# Substitutions in a minibinder against an Eggerthellaceae response regulator

The target is a response regulator transcription factor from Eggerthellaceae, possibly a single domain of it.

Target sequence: MSAWKNLSLRRAEPPTQGGQSLETFIDQNLVAYGAARQLSKREAEVLRLVLLGKDNQNIATAMHLAPSTVKVHMHHILQKAERSNRKELIQDFWEFS

Starting binder sequence: DDDDDDDDDDDDDDDSKLDQLIMIFLQIIFFLVKKGGADDEEIEELFAAMKDFAKEMGYDEDDVENEVEEQKRMARRFLRRIRRRRR

A model of the two together, with the target as the first chain:
């Protein structure tokens, strides 16, 4: 029962066991999720980085976009998922998956 | 200032460091439930550890408590659905 306390103490490192990672699960499910929510390719890339915990600055840098363009994509993703904020969007992804 | 006027569009992304921290924790919890099969008791321990960690990082105790309880309520339903679909 203390395994979660150990994970809390080890949070500086993402949990990876048996070669499977959070990123792999996200990639496997994001294609179907993007299709189901009619996300564009750019919108799906933005969502991927949101799910990995990136902020707007990191996303903009990674995608060679202006931060304002990232905000526009985020707005469109939220509309297409029919969600009001990032928290609900992330939960929608995990529920879909 | 213009960037402050309309919080409807893009506000959750910029200033909610506590919310971002909590969302990262939630995804780790969801991942461990899917991968490790955590039961309801372990999930409650995970939310408690989330609160403890956020307080240790210096976030306000009332804010942490409110956010975690809200997220815990929202997450309970689909954590059960994720565990069923895992089968």
């Amino acid at each position: 029962m203390s395994a979660w306390k150990n994970l809390s103490l080890r949070r500086a490192e993402p949990p990876t066991q048996g070669g499977q990672s959070l990123e792999t699960f996200i990639d496997q499910n994001l294609v179907a999720y993007g299709a189901a929510r009619q996300l564009s390719k750019r919108e799906a890339e933005v969502l991927r980085l949101v799910l990995l915990g990136k902020d707007n600055q990191n996303i903009a840098t990674a995608m060679h976009l202006a931060p304002s363009t990232v905000k526009v994509h985020m707005h469109h993703i939220l509309q297409k998922a029919e969600r009001s904020n990032r928290k609900e969007l992330i939960q929608d992804f995990w529920e879909f998956s | 200032d213009d960037d402050d006027d309309d919080d409807d569009d893009d506000d959750d992304d910029d200033d909610s460091k506590l919310d971002q921290l909590i969302m990262i924790f939630l995804q780790i919890i969801f991942f461990l439930v899917k991968k490790g099969g955590a039961d309801d008791e372990e999930i409650e321990e995970l939310f408690a550890a989330m609160k403890d960690f956020a307080k240790e990082m210096g976030y306000d105790e009332d804010d942490v408590e409110n956010e975690v309880e809200e997220q815990k309520r929202m997450a309970r339903r689909f954590l059960r659905r994720i565990r069923r679909r895992r089968r």

All structures and binding effects described here are computed predictions, and none has been measured.

## Candidate 1: D10E+M23D+Q71T

As a result of D10E+M23D+Q71T, predicted affinity toward the target is neither gained nor lost. In the binder's first helix, M23 rests against target R86, K87 and I90. The aspartate replacing it still touches I90 and forms salt bridges with both basic residues. Meanwhile, binder loop position 10 loses its salt bridge to target K71, and T71 in the binder's third helix only grazes target K87 as the pose shifts. Gains and losses may cancel. The starting design remains the parent sequence, on which the next candidate is built.

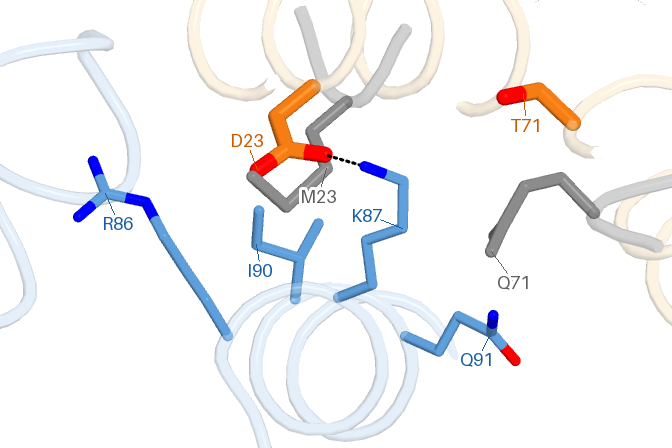
M23D and Q71T near target R86, K87, I90 and Q91, with old side chains in gray, new ones in orange and target residues in blue. These views use one predicted model apiece and draw its polar contacts as dashes; the description keeps to bonds found in a majority of the models.

## Candidate 2: D9A

On this prediction, D9A would make binding no different. D9, in the binder's acidic N-terminal loop, has no lasting partner, and alanine merely brushes target K71. This particular charge appears dispensable, and the parent sequence stays.

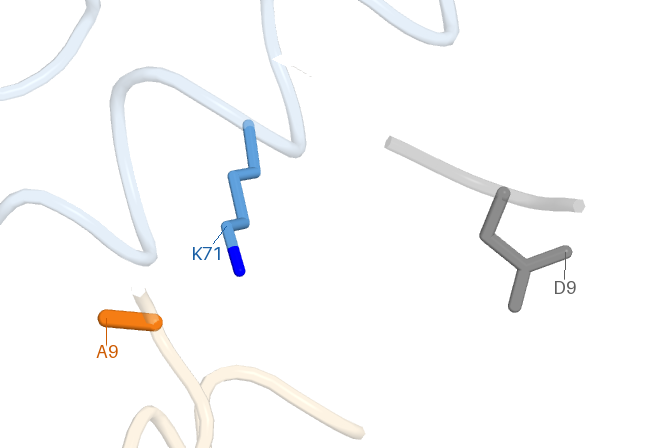
D9A near target K71, with the old binder laid onto the new pose.

## Candidate 3: Q27F+K35H+M74Q

With Q27F+K35H+M74Q, the modelled affinity of the binder for the target falls. In the parent sequence, first-helix Q27 lies against target L51, I90 and W94, hydrogen bonding to the L51 backbone and to W94. Binder K35 touches target Q17, while M74 is peripheral. Phenylalanine cannot make those hydrogen bonds, which is one plausible cause, but the candidate has no reliable pose in which to check. It is set aside.

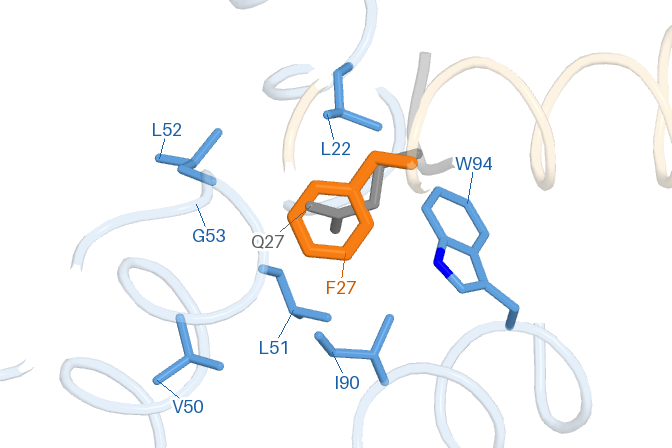
Q27F among target residues including L22, L51, I90 and W94.

## Candidate 4: F25Y+K34E+K35R

If we introduce F25Y+K34E+K35R, what we expect to see is looser binding. All three lie in the first helix. Binder F25 has no stable contact here and K35 meets target Q17, while K34 leans on target W94 and hydrogen bonds to the S97 backbone. Reversing the charge at position 34 is the most drastic change, but with three substitutions and an uncertain pose, it is only a suspect. None is kept.

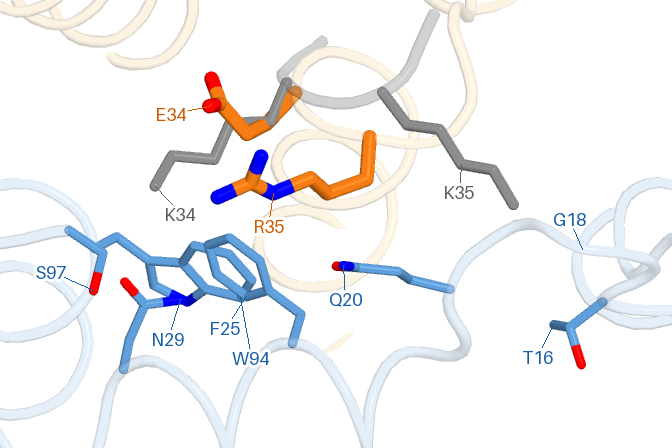
K35R and K34E near target residues including T16, Q20, F25, W94 and S97.

## Candidate 5: Q20R+L46F+Q71E

The Q20R+L46F+Q71E variant should, by prediction, bind the target about as well as the parent sequence. Two marginal positions acquire salt bridges: binder R20 with target D55, and binder E71 with target K87. In the second helix, however, L46 sat against target W4, whereas F46 only skims target L7 in the shifted pose. Exposed salt bridges often add little because they compete with water, and the lost packing may offset them. The parent sequence is unchanged.

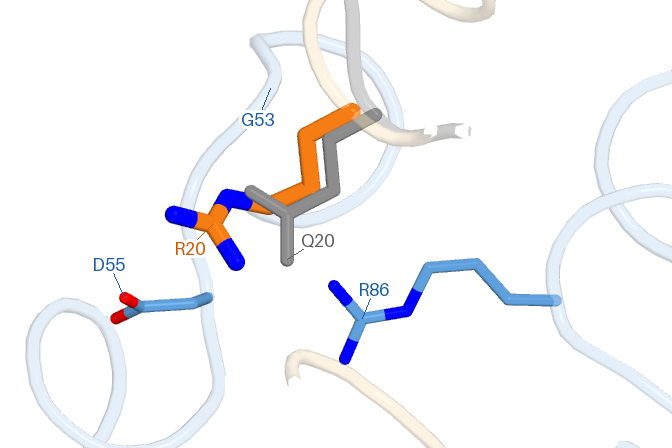
Q20R beside target G53, D55 and R86.

## Candidate 6: I28E+K35T+F78L

Upon I28E+K35T+F78L, the complex with the target is predicted to form more readily. First-helix position 28 moves from target P15 to L7 and L22, and T35 gives up the lysine's contact with target Q17. In the third helix, binder L78 retains target W94 and E95 but leaves Q91. The pose shifts, bringing binder F25 against target L7. A better overall seating may explain the gain, though no single substitution can be credited. This candidate becomes the parent sequence.

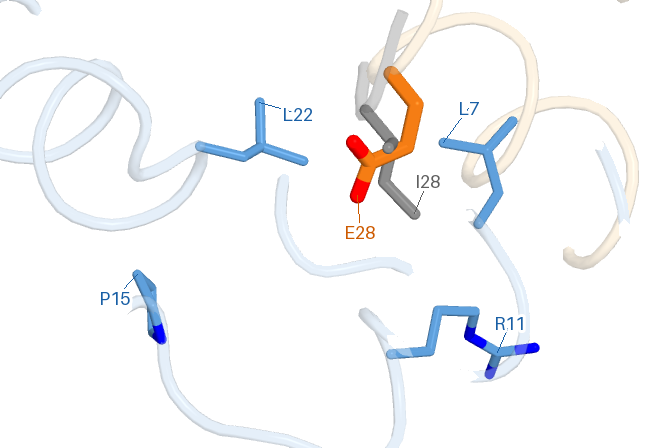
I28E with target L7, R11, P15 and L22.

## Candidate 7: D2A+D5E+Q27N

As a result of D2A+D5E+Q27N, computed affinity shows neither gain nor loss. Binder loop positions 2 and 5 have no persistent partner before or after. The shorter N27 loses touch with target I90 but preserves both hydrogen bonds, to the L51 backbone and W94, suggesting that either amide can serve. Elsewhere, binder M74 settles against target W94 and E95, and binder R81 loses its salt bridge to E95. The candidate is not carried forward.

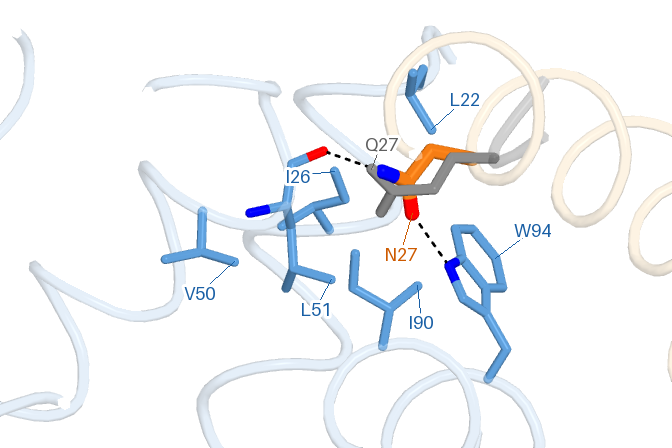
Q27N among target L22, I26, V50, L51, I90 and W94.

## Candidate 8: F30M+F31N+L46F

On this prediction, F30M+F31N+L46F would make binding much weaker. In the parent sequence, first-helix F30 rests on target W94, and F31 spreads across target Q20, S21, L22, F25 and W94. Binder L46 touches target A3. The candidate cannot be placed with confidence, so its contacts are unknown. Removing two neighboring rings, one in favor of a small polar group, probably leaves a largely hydrophobic patch poorly covered. The parent sequence stands.

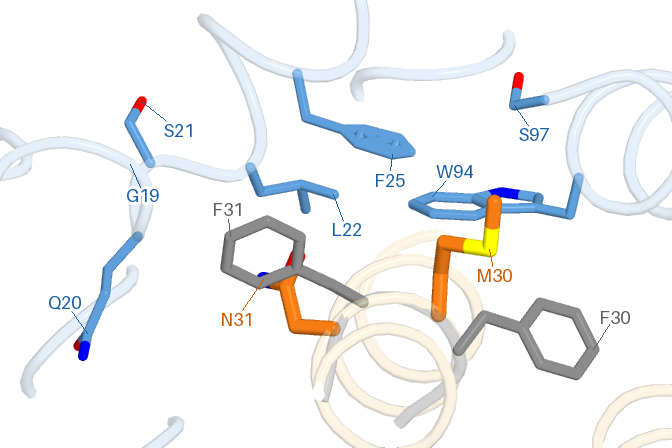
F31N and F30M near target residues including L22, F25 and W94, with the variant laid onto the earlier design's pose.

## Candidate 9: D6E+D9A+R81K

With D6E+D9A+R81K, predicted affinity stays where it was. Neither binder loop position holds the target in either form. In the third helix, K81 forms a salt bridge with target E95 just as arginine does, so either positive side chain seems adequate. The parent sequence is retained.

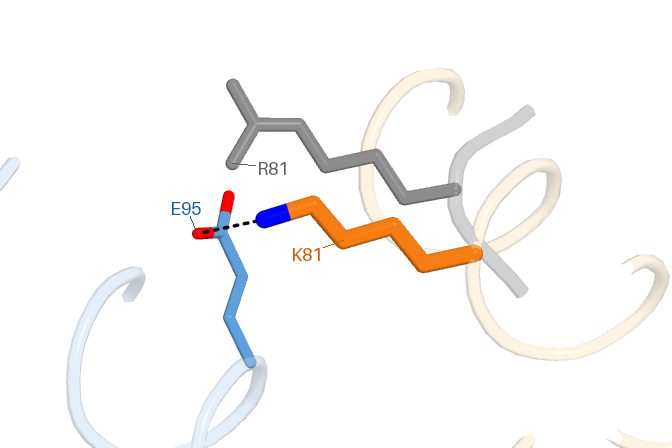
R81K beside target E95.

## Candidate 10: D19Y+Q27N+R81K

If we introduce D19Y+Q27N+R81K, the prediction is much tighter binding. First-helix position 19 trades its salt bridge with target K87 for a tyrosine lying against both K87 and I90. An aromatic ring suits isoleucine and the hydrocarbon stem of lysine. Binder N27 keeps both hydrogen bonds and touches target L22, while K81 now hydrogen bonds to the backbone of target E95.

The pose also shifts, so that binder D15 hydrogen bonds to the target K87 backbone, M23 reaches target G53, and T35 meets target F25. Since Q27N and R81K each appeared in a neutral candidate, D19Y is a tempting explanation, but it is not tested alone and the three may cooperate. All enter the new parent sequence.

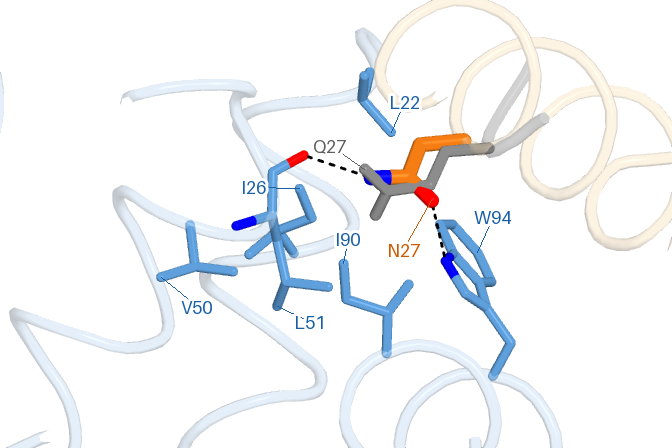
Q27N surrounded by target L22, I26, V50, L51, I90 and W94.

## Candidate 11: D9A

The D9A variant is expected to bind the target as well as the new parent sequence. Neither aspartate nor alanine makes a lasting contact from this loop position, consistent with candidate 2. The substitution is not adopted.

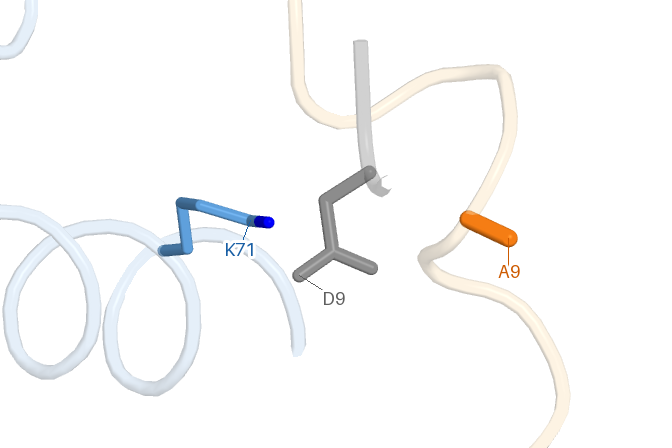
D9A with target K71.

## Candidate 12: D9A+D15R+E45A

Upon D9A+D15R+E45A, the modelled complex forms far less readily. Binder positions 9 and 45 have no stable contacts in either version. D15, just ahead of the first helix, lies against target R86 and K87 and hydrogen bonds to the K87 backbone, and arginine keeps none of this. Binder D13 also loses a hydrogen bond to target N56 as the pose moves. The contacts point toward position 15, and the candidate is dropped.

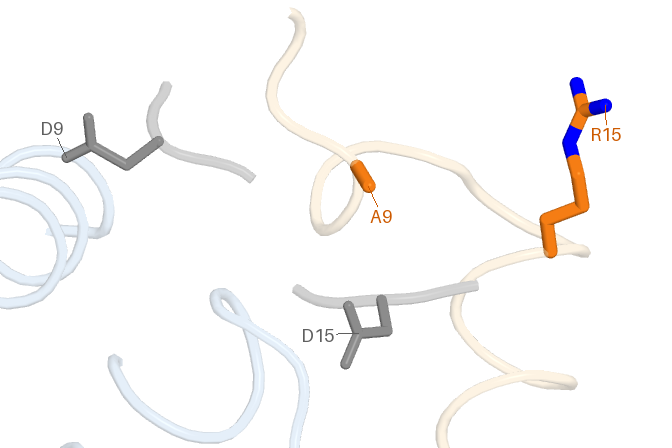
D15R and D9A, with the old binder laid onto the new pose and no target residue close enough to draw.

## Candidate 13: D15R

As a result of D15R alone, much of the predicted affinity is lost. The contacts of position 15 with target R86 and K87 vanish again, as does the bond between binder D13 and target N56. This substitution is therefore enough to produce a loss like that of candidate 12. The likely reason is that aspartate can accept a backbone hydrogen bond beside two positive residues, whereas the arginine side chain cannot and is repelled. The parent sequence keeps D15.

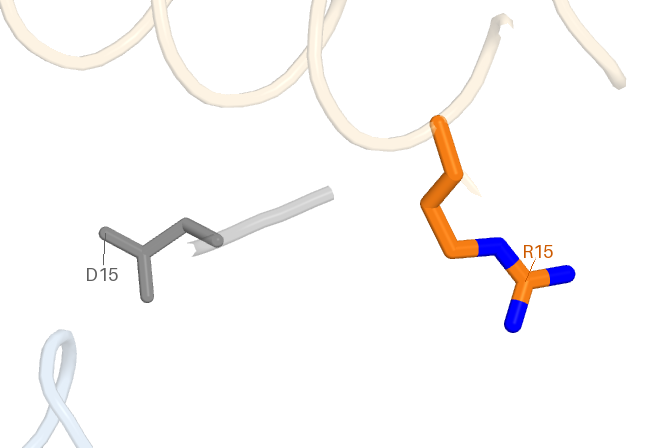
D15R, with the old binder laid onto the new pose and no target residue near enough to show.

## Candidate 14: M23T+E28D+Q71S

On this prediction, M23T+E28D+Q71S would make binding weaker. All three side chains get shorter. Binder T23 keeps target I90 but loses G53, and D28 touches target P15 in place of the salt bridge that E28 now makes with target R11. Binder S71 gains a hydrogen bond to target K87, but in the shifted pose D15 loses its own bond to that residue's backbone. Part of the cost may thus arise away from the substituted sites. None is retained.

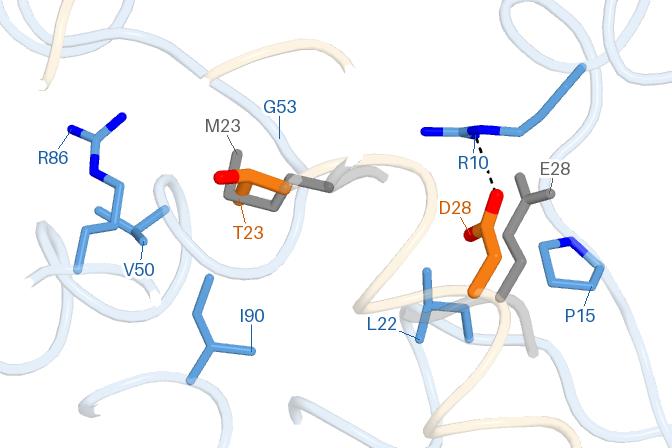
E28D and M23T with target residues including P15, G53, R86 and I90.

## Candidate 15: N27W+M74T+R77H

With N27W+M74T+R77H, computed affinity falls sharply. In the parent sequence, N27 hydrogen bonds to target L51 and W94, M74 lies along target Q91 and W94, and R77 pairs with target E95. No dependable pose emerges for the candidate. As in candidate 3, a bulky ring may fit poorly where an amide sat, although the two third-helix substitutions could also contribute. The parent sequence stays.

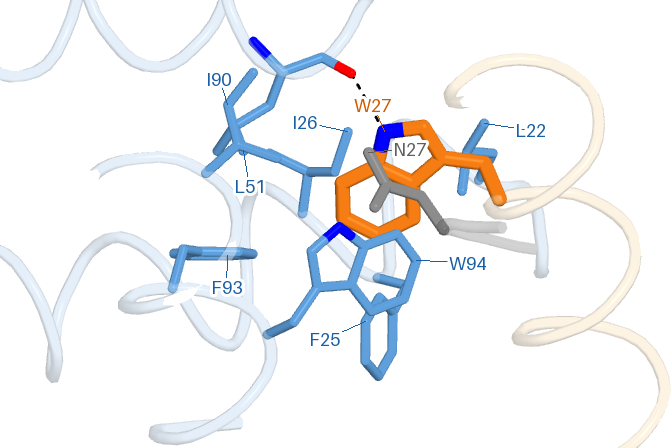
N27W among target residues including L22, F25, L51, F93 and W94.

## Candidate 16: M50L

If we introduce M50L, what we expect is tighter binding. Second-helix M50 has no steady contact, and leucine only grazes target W4. Hydrogen bonds from binder D13 to target N56 and from binder K81 to the target E95 backbone are actually lost, so the contacts do not explain the gain. Leucine might improve packing within the binder, but that is conjecture. M50L joins the parent sequence.

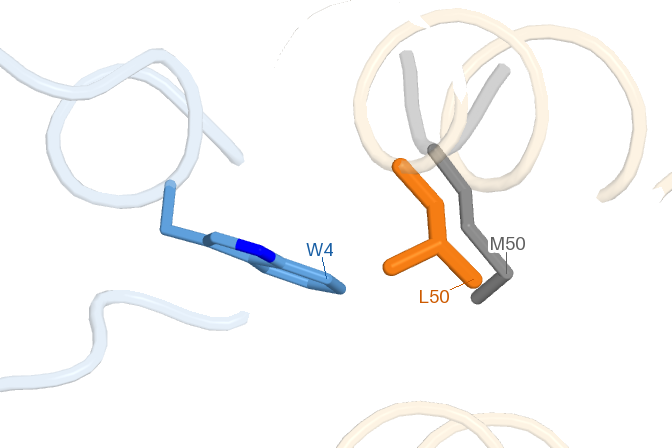
M50L near target W4.

## Candidate 17: F30M

The F30M variant is predicted to bind the target less tightly than the parent sequence. Methionine still touches target W94, but the neighboring binder F31 no longer does. A rigid ring at position 30 probably organizes the packing around that tryptophan better than a flexible chain. F30 is kept.

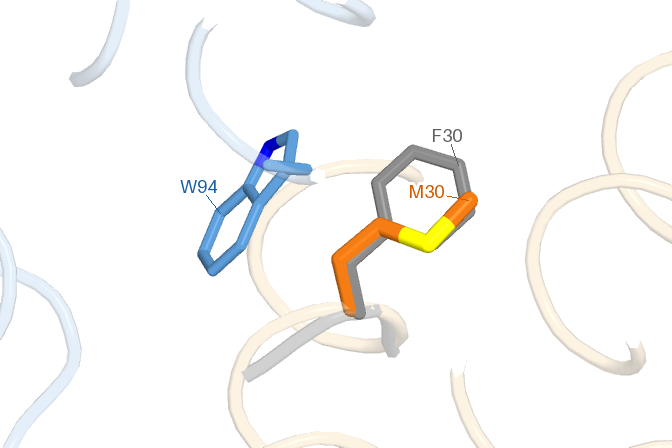
F30M against target W94.

## Candidate 18: E28D+F31M+D52P

Upon E28D+F31M+D52P, the complex is computed to form far less readily. Binder D28 preserves the salt bridge to target R11 but leaves P15. M31 holds target L22, F25 and W94, yet loses T16, Q17, Q20 and S21, which the phenylalanine also covered. Binder position 52 has no steady target contact, but proline could distort the second helix. Both reduced coverage and a disturbed helix are plausible causes, and the candidate is discarded.

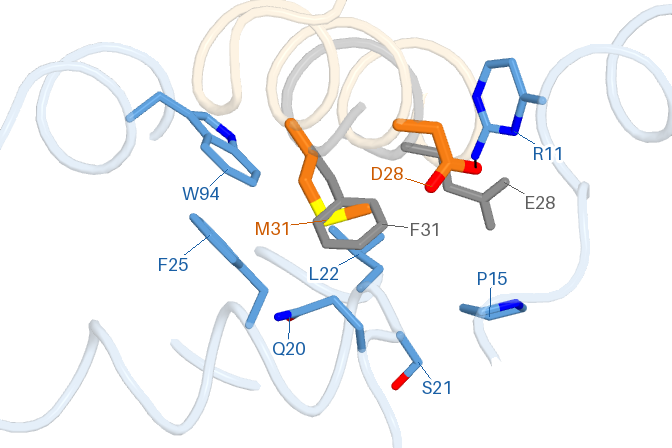
F31M and E28D with target R11, P15, Q20, S21, L22, F25 and W94.

## The final design and what the target wants

The best design is candidate 16, which carries D19Y+Q27N+I28E+K35T+M50L+F78L+R81K. Its interface is modelled with confidence, and it is predicted to bind far better than the starting design.

Final binder sequence: DDDDDDDDDDDDDDDSKLYQLIMIFLNEIFFLVKTGGADDEEIEELFAALKDFAKEMGYDEDDVENEVEEQKRMARRLLRKIRRRRR

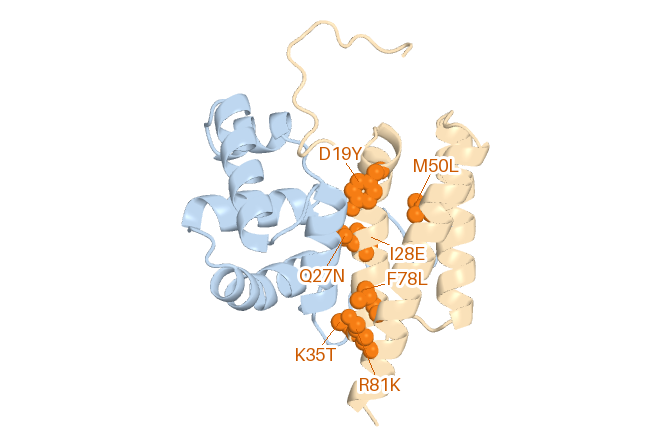
The whole final complex, with the target in pale blue, the binder in pale orange and side chains that differ from the start as orange spheres.

The predictions favor an interface carried by the binder's first helix. Position 27 suits an amide, asparagine or glutamine, that hydrogen bonds to the target L51 backbone and W94. Phenylalanine is favored at 30, against target W94, and at 31, across the patch around target L22 and F25. Binder K34 adds packing and backbone hydrogen bonds near the target's C-terminus. The best design also places Y19 and M23 on target I90 and E28 opposite target R11, though these positions are tested only in combinations.

Around this center, the predictions favor complementary charges: binder D15, E67 and E70 toward target R86 or K87, and binder R77 and K81 toward target E95. They also prefer leucine to methionine at binder position 50, near target W4. Substitutions at loop positions 2 to 10 appear to matter little.

The clearest things to avoid are arginine at binder position 15 and methionine at 30, each of which lowers predicted affinity on its own. With less certainty, because the evidence comes from combined substitutions, the predictions also disfavor a large aromatic at 27, losing the ring at 31, shortening 23 or 28, an acid at 34, and proline within the second helix.